Designing a minibinder against p18 from Myxoctovirus

The target is p18 from Myxoctovirus, in a sequence that may be only one domain of the protein.

Target sequence: MTCIGIHVTASGMRTATKALRLDASEVQRVANLRWAKGRGLADFTGPVEDYLLKSARLFHTTPRLHGRQVWWFGPSKCGSMALVYVELLSRPLWERHLAELAAAQS

Starting binder, a minibinder of 84 residues: SKEEAREQILSMADMAVQQSLDMKNPKEIRDFLKSAEKALFSSGLFSGPFSSEEIQELKKEIVSRQRKELESNGISFDSVFKSQ

Structure prediction before any mutation:
């Protein structure tokens, strides 16, 4: 069996549509985009990195971020990745990230 | 802060519940959810700011959320956690 792009699990579909109010017909396409272009763990430091690492270790998943959107990917049986969960990073964590970026650019 | 740590713990517990909804049977769901709870509280990753009483309240809140989500999706909480 071959997988074409990211496999969207039921949990991935449910959380993407609920958390982001994304149309179900778009989830496959957007998941592929976030896996390819999203920001990874290496792009974060401090409390955001800490949260992402703890969650990744707990669930054996890899995060990709687009703004506050955290797209969580796990392994798939067909050797590609599977979208398993989507959430919005909490506003306090996101605000601390933005503050850190601003400080670094001064 | 203690409030941020609480939010993170509950977010991870919610993530575990959502993933459990994809599993085939109540035993698989139970094993997954029990393993996630053990990982949340056993490593010290999340236990730093909380007293043992506060941890018990967090566990009660997690169980409440598990019940809500499982039953909202047609899965009996008792069927998952009732021993054989």
């Amino acid at each position: 069996m071959t997988c074409i792009g990211i496999h969207v699990t039921a949990s991935g579909m449910r959380t993407a549509t609920k958390a982001l109010r994304l149309d179900a017909s778009e989830v496959q396409r957007v998941a592929n985009l976030r896996w390819a272009k999203g920001r990874g763990l290496a792009d974060f430091t401090g409390p955001v990195e800490d949260y992402l690492l703890k969650s990744a270790r707990l669930f054996h998943t890899t995060p990709r971020l687009h703004g506050r959107q955290v797209w969580w990917f796990g392994p798939s049986k067909c050797g590609s990745m599977a979208l398993v969960y989507v959430e919005l990073l909490s506003r306090p964590l996101w605000e601390r990230h933005l503050a850190e970026l601003a400080a670094a650019q001064s | 802060s203690k409030e941020e740590a609480r939010e993170q713990i509950l977010s991870m517990a919610d993530m575990a519940v959502q993933q459990s909804l994809d599993m085939k049977n109540p035993k698989e769901i139970r094993d997954f959810l029990k393993s996630a709870e053990k990982a949340l509280f056993s490593s010290g990753l999340f236990s730093g700011p909380f007293s043992s009483e506060e941890i018990q309240e967090l566990k009660k809140e997690i169980v409440s959320r598990q019940r809500k989500e499982l039953e909202s999706n047609g899965i009996s909480f008792d069927s998952v956690f009732k021993s054989q």

All structures and binding outcomes described here were computed, not measured, and should be read as model predictions rather than experimental findings.

The first variant carried two replacements, Met15→Gln and Leu45→Glu. Met15, on the binder's first helix, had packed against target residues Phe59, Trp72 and Tyr85. Leu45, in a loop, had packed on target Lys54 and hydrogen-bonded to it through its own backbone. Versus the starting design, the variant was probably much the stronger binder, and both replacements were carried forward. Gln15 gave up Trp72 but kept Phe59 and Tyr85 and added a hydrogen bond to target Ser55. Glu45 kept both contacts with Lys54, where its negative charge probably suited the lysine's positive one. The two effects were not separated.

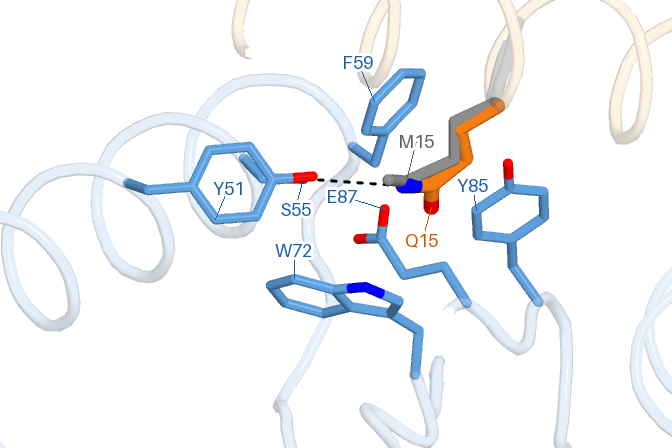
Binder Met15→Gln, with the old side chain in gray, the new one in orange and target residues including Ser55, Phe59, Trp72 and Tyr85 in blue. Here and below, any dashes link polar atoms that lie close in one sampled model; the discussion ignores those that don't recur across predictions.

The next variant combined Phe32→Leu, on the second helix, with Glu69→Gln, on the third. Phe32 had packed on target Phe59, while Glu69 had made only slight contact with target Lys18. The pair made for a probably worse binder, and the working design stood. Neither Leu32 nor Gln69 held a steady contact with the target. Binder Glu7 gained packing on Ser90, but Asp22 lost its packing on Ala10. A likely reason is that leucine, smaller and not aromatic, could not replace the phenylalanine's contact with Phe59.

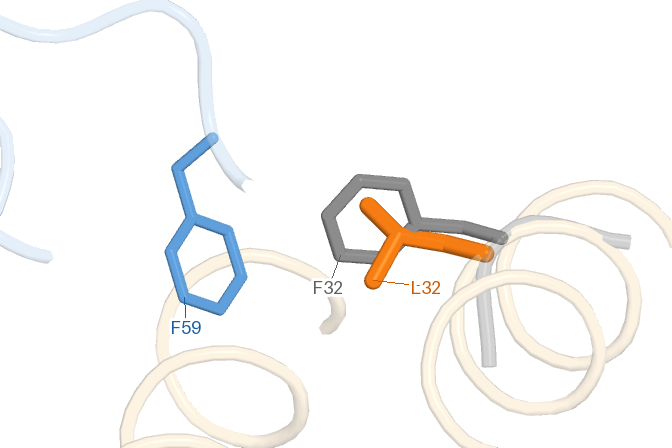
Binder Phe32→Leu beside target Phe59.

Ser11→Asp and Ala39→Leu came next. Ser11, on the first helix, had packed on target Tyr51; Ala39, on the second, had lightly touched target Leu58. This variant was predicted to engage the target less strongly than the working design did, and it was set aside. Leu39 now packed on Leu58, and binder Asp22 gained a hydrogen bond to Thr9. Asp11, however, sat close to target Glu87, and repulsion between the two negative charges may have outweighed those gains.

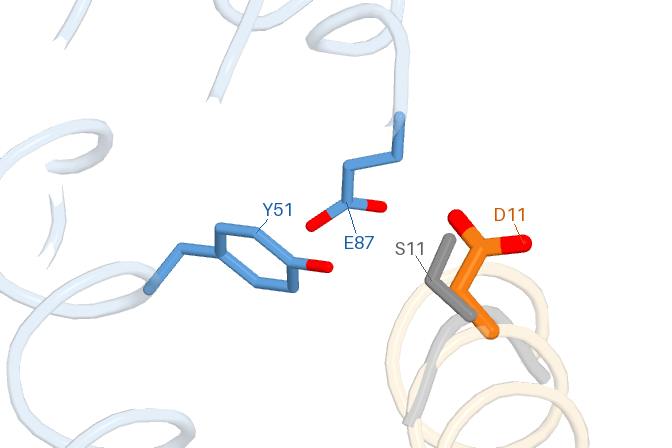
Binder Ser11→Asp near target Tyr51 and Glu87.

Another variant paired Glu4→His with Gln8→Met, both on the first helix. Glu4 had formed a salt bridge with target Arg96, and Gln8 had packed on target Tyr51. Probably, the pair left the binder holding the target much less tightly, and neither replacement was kept. The model could not place this variant on the target with confidence, so there are no new contacts from which to explain the drop.

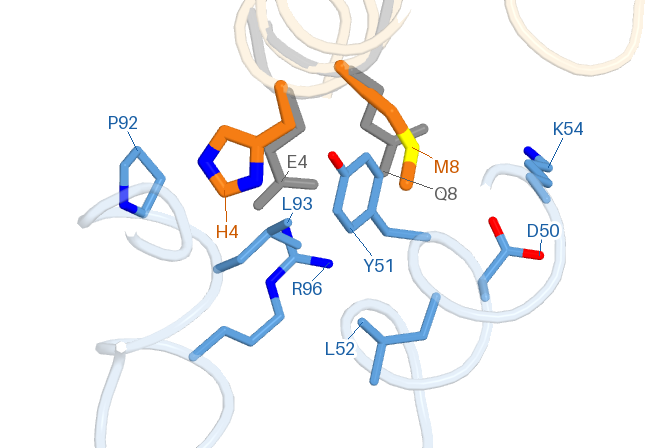
Binder Glu4→His and Gln8→Met, laid onto the earlier design's pose, near target residues including Tyr51, Pro92, Leu93 and Arg96.

Two neighboring glutamines on the first helix then became aromatic: Gln18→Phe and Gln19→Phe. Gln18 had hydrogen-bonded to target Arg14 through both its backbone and its side chain, and had packed on Thr15 and Tyr85. Gln19 had packed on target Val84. The double variant was expected to bind the target much less avidly than the working design, which was retained. Phe18 packed on Arg14, Thr15 and Tyr85, and Phe19 on Phe59, Val84 and Tyr85. Binder Glu3 and Glu4 also picked up packing, on Pro92 and on Pro47 and Leu93 respectively. Despite this added contact, both hydrogen bonds to Arg14 were gone, and phenylalanine's nonpolar side chain could not restore the one made by glutamine's.

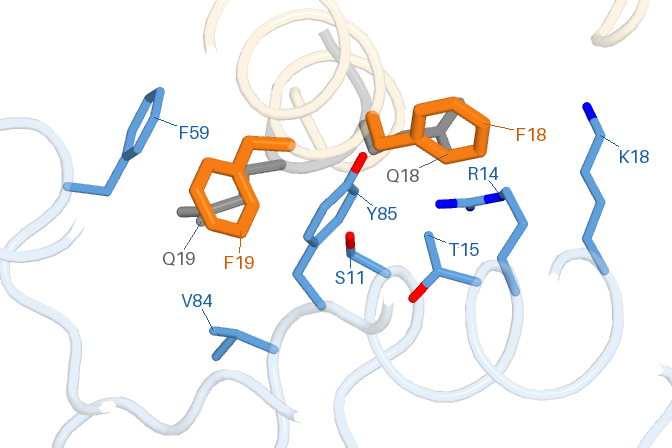
Binder Gln18→Phe and Gln19→Phe near target residues including Arg14, Thr15, Val84 and Tyr85.

The following variant joined Glu4→Leu to Ala39→Gln. Glu4 still held its salt bridge with target Arg96, and Ala39 still only grazed Leu58. Versus the working design, this variant was probably the stronger binder, and both replacements were carried forward. Leu4 gave up the salt bridge and packed on target Pro47, Pro92 and Leu93, a nonpolar group that probably suited its nonpolar side chain. Gln39 packed on Leu58. How much each contributed is unknown.

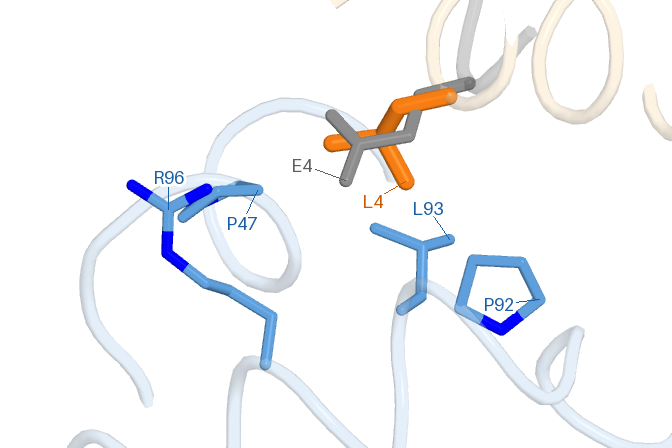
Binder Glu4→Leu near target Pro47, Pro92, Leu93 and Arg96.

Three replacements followed together: Asp14→Tyr and Gln18→Trp on the first helix, and Phe46→Glu in the loop. Asp14 had made slight contact with target Tyr85, Gln18 had its hydrogen bonds to Arg14, and Phe46 had packed on target Lys54. The result was a probably worse binder, and none of the three was kept. Trp18 packed on Arg14, Thr15, Lys18 and Tyr85 but made neither hydrogen bond. Tyr14 added little, and Glu46 had no steady contact. Binder Gln8 gained hydrogen bonds to Asp50 and the backbone of Pro47, while Met12 lost Phe59, Gln19 lost Val84, and Glu45 lost its backbone hydrogen bond to Lys54. The lost polar contacts may explain the decline, though no single replacement can be blamed.

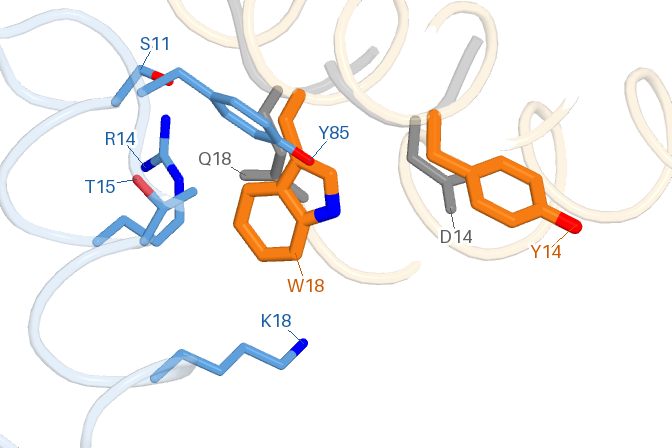
Binder Asp14→Tyr and Gln18→Trp near target residues including Arg14, Thr15, Lys18 and Tyr85.

Gln18→Leu was next tried with Glu69→Leu. Gln18 had the contacts already described, and Glu69 had no steady contact in the working design. The variant was predicted to engage the target much less strongly than the working design did, and was dropped. Leu18 packed only on Tyr85, and Leu69 touched nothing steadily. Binder Ser11 gained a hydrogen bond to Glu87. Leucine's inability to hydrogen-bond through its side chain was probably part of the cost.

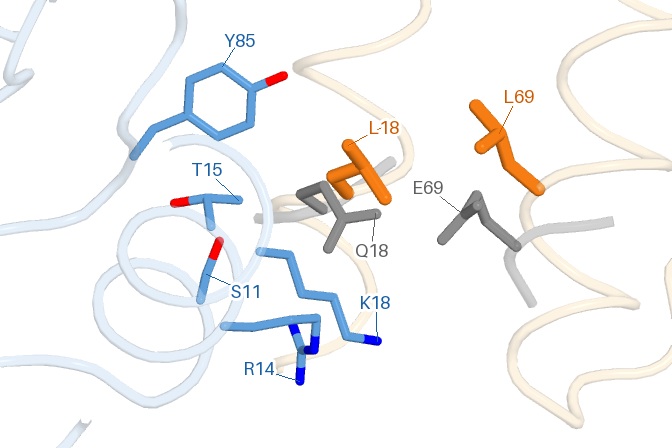
Binder Gln18→Leu and Glu69→Leu near target residues including Arg14, Thr15, Lys18 and Tyr85.

Gln18→Leu returned, this time with Asp22→Asn. Asp22, also on the first helix, had formed a salt bridge with target Arg14, hydrogen-bonded to the backbone of Ser11, and packed on Ala10 and Ser11. Probably, this pair left the binder holding the target less tightly, and the working design stayed as it was. Leu18 packed on Arg14, Thr15 and Tyr85. Asn22 hydrogen-bonded to Ser11 and to the backbones of Ala10 and Ser11, and binder Asn73 gained a hydrogen bond to Arg14. Leu4 lost Pro47, and Leu21 lost Arg14. Neutral asparagine could not keep the salt bridge, a likely contributor alongside the loss of Gln18.

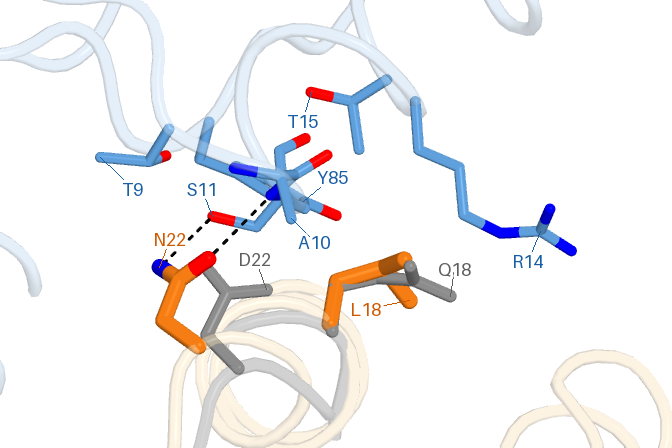
Binder Gln18→Leu and Asp22→Asn near target residues including Ala10, Ser11, Arg14 and Tyr85.

Glu7→Ser and Gln15→Glu made up the next first-helix variant. Glu7 had lightly touched target Ser90, and Gln15 had its hydrogen bond to Ser55 and its packing on Phe59 and Tyr85. The variant was expected to bind the target less avidly than the working design, and neither replacement was kept. Ser7 hydrogen-bonded to Ser90, Gln8 gained a hydrogen bond to Asp50, and Gln19 lost Val84. Glu15 preserved all of Gln15's contacts but brought a negative charge close to target Glu87, which may have been unfavorable.

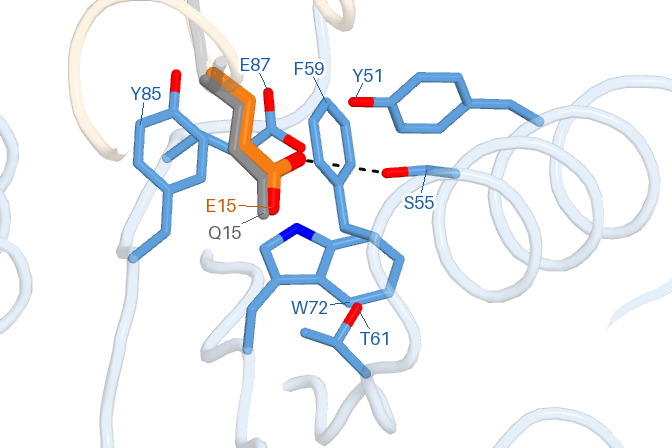
Binder Gln15→Glu near target residues including Ser55, Phe59, Tyr85 and Glu87.

The same helix next received Gln8→His, Met12→Leu and Gln15→His. Gln8 had packed on target Tyr51, Met12 on Tyr51, Lys54, Ser55, Leu58 and Phe59, and Gln15 had the contacts just given. Versus the working design, the triple variant was probably much the weaker binder, and it was not adopted. Its predicted placement was too uncertain to supply contacts, so the cause remains open.

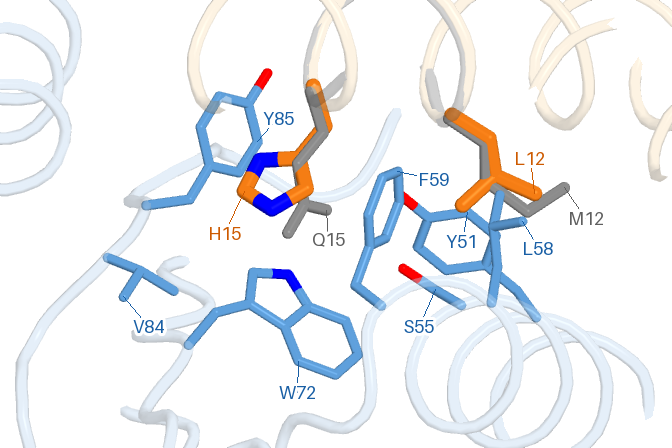
Binder Met12→Leu and Gln15→His, laid onto the earlier design's pose, near target residues including Ser55, Leu58, Phe59 and Tyr85.

Ser11→Glu was then combined with Asp22→Gly. Ser11 had packed on Tyr51, and Asp22 had its salt bridge with Arg14 and its contacts with Ala10 and Ser11. Together they gave a probably worse binder, and both were dropped. Glu11 hydrogen-bonded to target Tyr85 but lay against Glu87, which has the same charge. Gly22, with no side chain to offer, kept no steady contact. Leu4 lost Pro47, Met12 lost Lys54, and Gln15 lost its hydrogen bond to Ser55. Charge repulsion at one position and lost contacts at the other are both plausible causes.

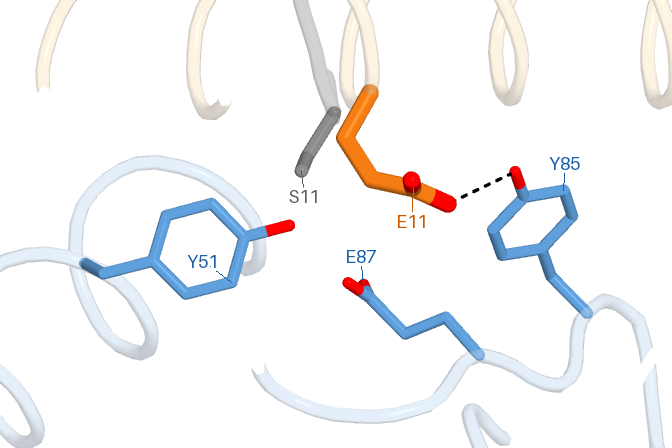
Binder Ser11→Glu near target Tyr51, Tyr85 and Glu87.

Glu7→Phe and Gln39→Met formed another variant. Glu7 had touched Ser90 slightly, and Gln39 had packed on Leu58. The variant was predicted to engage the target less strongly than the working design did, and was set aside. Phe7 packed on target Ser90 and Pro92, and Met39 still packed on Leu58. These contacts look no poorer than before, so they do not explain the result.

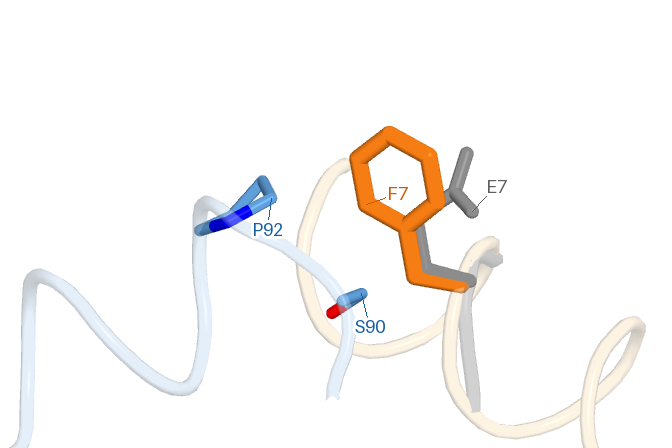
Binder Glu7→Phe near target Ser90 and Pro92.

The next variant brought together Gln8→Ala and Gln19→Arg on the first helix and Ala36→Ile on the second. Gln8 had packed on Tyr51, Gln19 on Val84, and Ala36 had barely reached Leu58. Probably, the three left the binder holding the target more tightly, and all were carried forward. Ala8 and Arg19 kept their predecessors' packing, while Ile36 packed on both Leu58 and Phe59. The larger nonpolar side chain at position 36 is the clearest visible gain, though its share was not isolated.

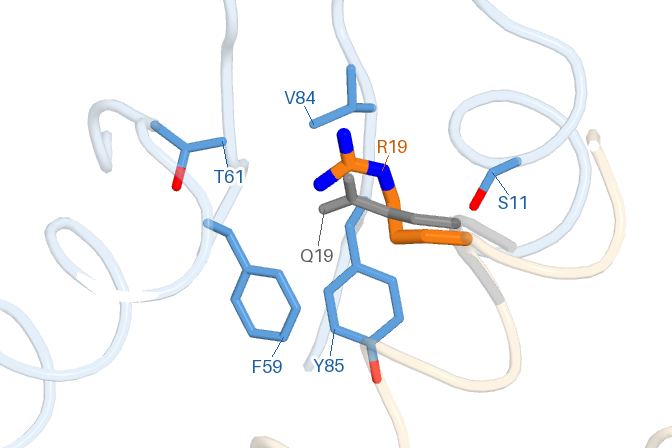
Binder Gln19→Arg near target residues including Phe59, Val84 and Tyr85.

Met12→Ala was paired with Ser35→Lys, on the second helix. Met12 now packed on Ser55, Leu58 and Phe59; Ser35 had no steady contact. The variant was expected to bind the target about as well as the working design, which was left unchanged. Ala12 only brushed Leu58 and Phe59, and Lys35 touched nothing steadily. Binder Glu45 gained packing on Lys54 and Phe46 on Leu58, which may have offset the smaller side chain at position 12.

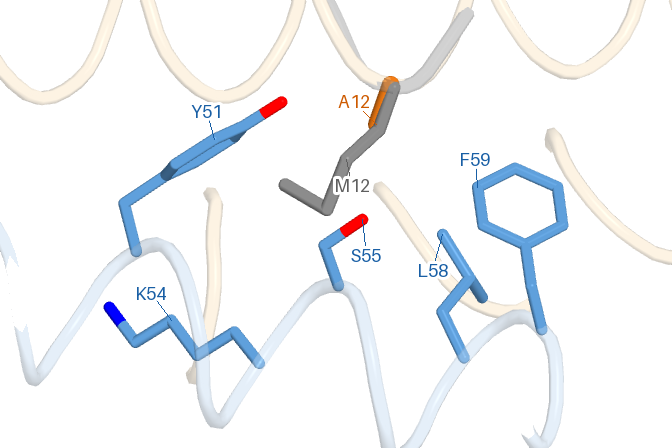
Binder Met12→Ala near target residues including Ser55, Leu58 and Phe59.

Asn25→Ser, in a loop, and Arg30→Lys, on the second helix, were tried together. Neither original residue had a steady target contact. Versus the working design, this variant was probably an equally good binder, and the working design was again left unchanged. The new residues made no steady contact either, which fits the small effect, although binder Glu7 lost its packing on Ser90.

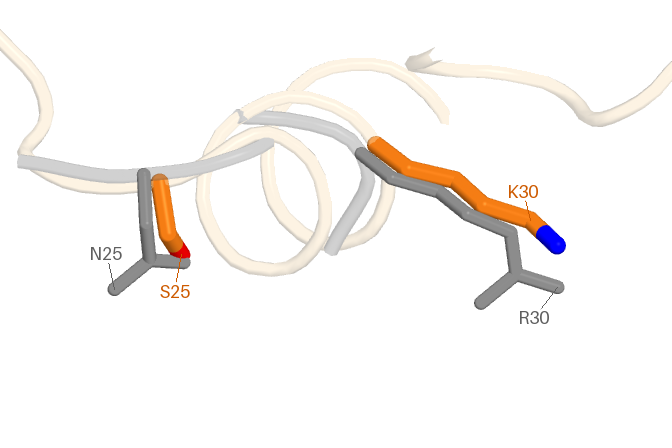
Binder Asn25→Ser and Arg30→Lys, with no target residue close enough to be drawn.

The best design overall was therefore the one carrying Glu4→Leu, Gln8→Ala, Met15→Gln, Gln19→Arg, Ala36→Ile, Ala39→Gln and Leu45→Glu. It was predicted to bind far better than the starting design.

Final binder: SKELAREAILSMADQAVQRSLDMKNPKEIRDFLKSIEKQLFSSGEFSGPFSSEEIQELKKEIVSRQRKELESNGISFDSVFKSQ

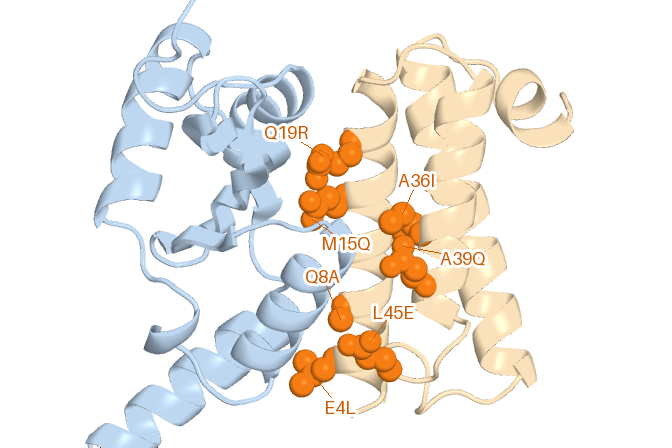
The whole final complex, with the target in pale blue, the binder in pale orange, and the side chains that differ from the start as orange spheres.

For this target, the predictions favor a first helix that mixes polar and nonpolar side chains. Gln18 is best kept: phenylalanine, tryptophan and leucine all lost its hydrogen bonds to target Arg14, and every variant carrying them was predicted to be worse, though always with other changes present. Asp22 appears to want its negative charge opposite Arg14. Position 15 favors neutral, hydrogen-bonding glutamine, and position 11 a small, uncharged serine, since acids at either place came close to target Glu87. Position 4 suits leucine beside Pro47, Pro92 and Leu93.

On the second helix, Phe32 and Ile36 offer nonpolar surface to Phe59, and Ile36 to Leu58 as well. In the loop, Glu45 suits the positively charged Lys54 and Arg57, and Phe46 packs on Lys54. Position 12 seems more tolerant, as alanine was predicted to cost little there, and positions 25, 30 and 35 lie away from the steady contacts. The main things to avoid are added negative charge near Glu87 and the exchange of Gln18's polar contacts for bulk alone. Because every variant changed more than one residue, each of these lessons remains an inference.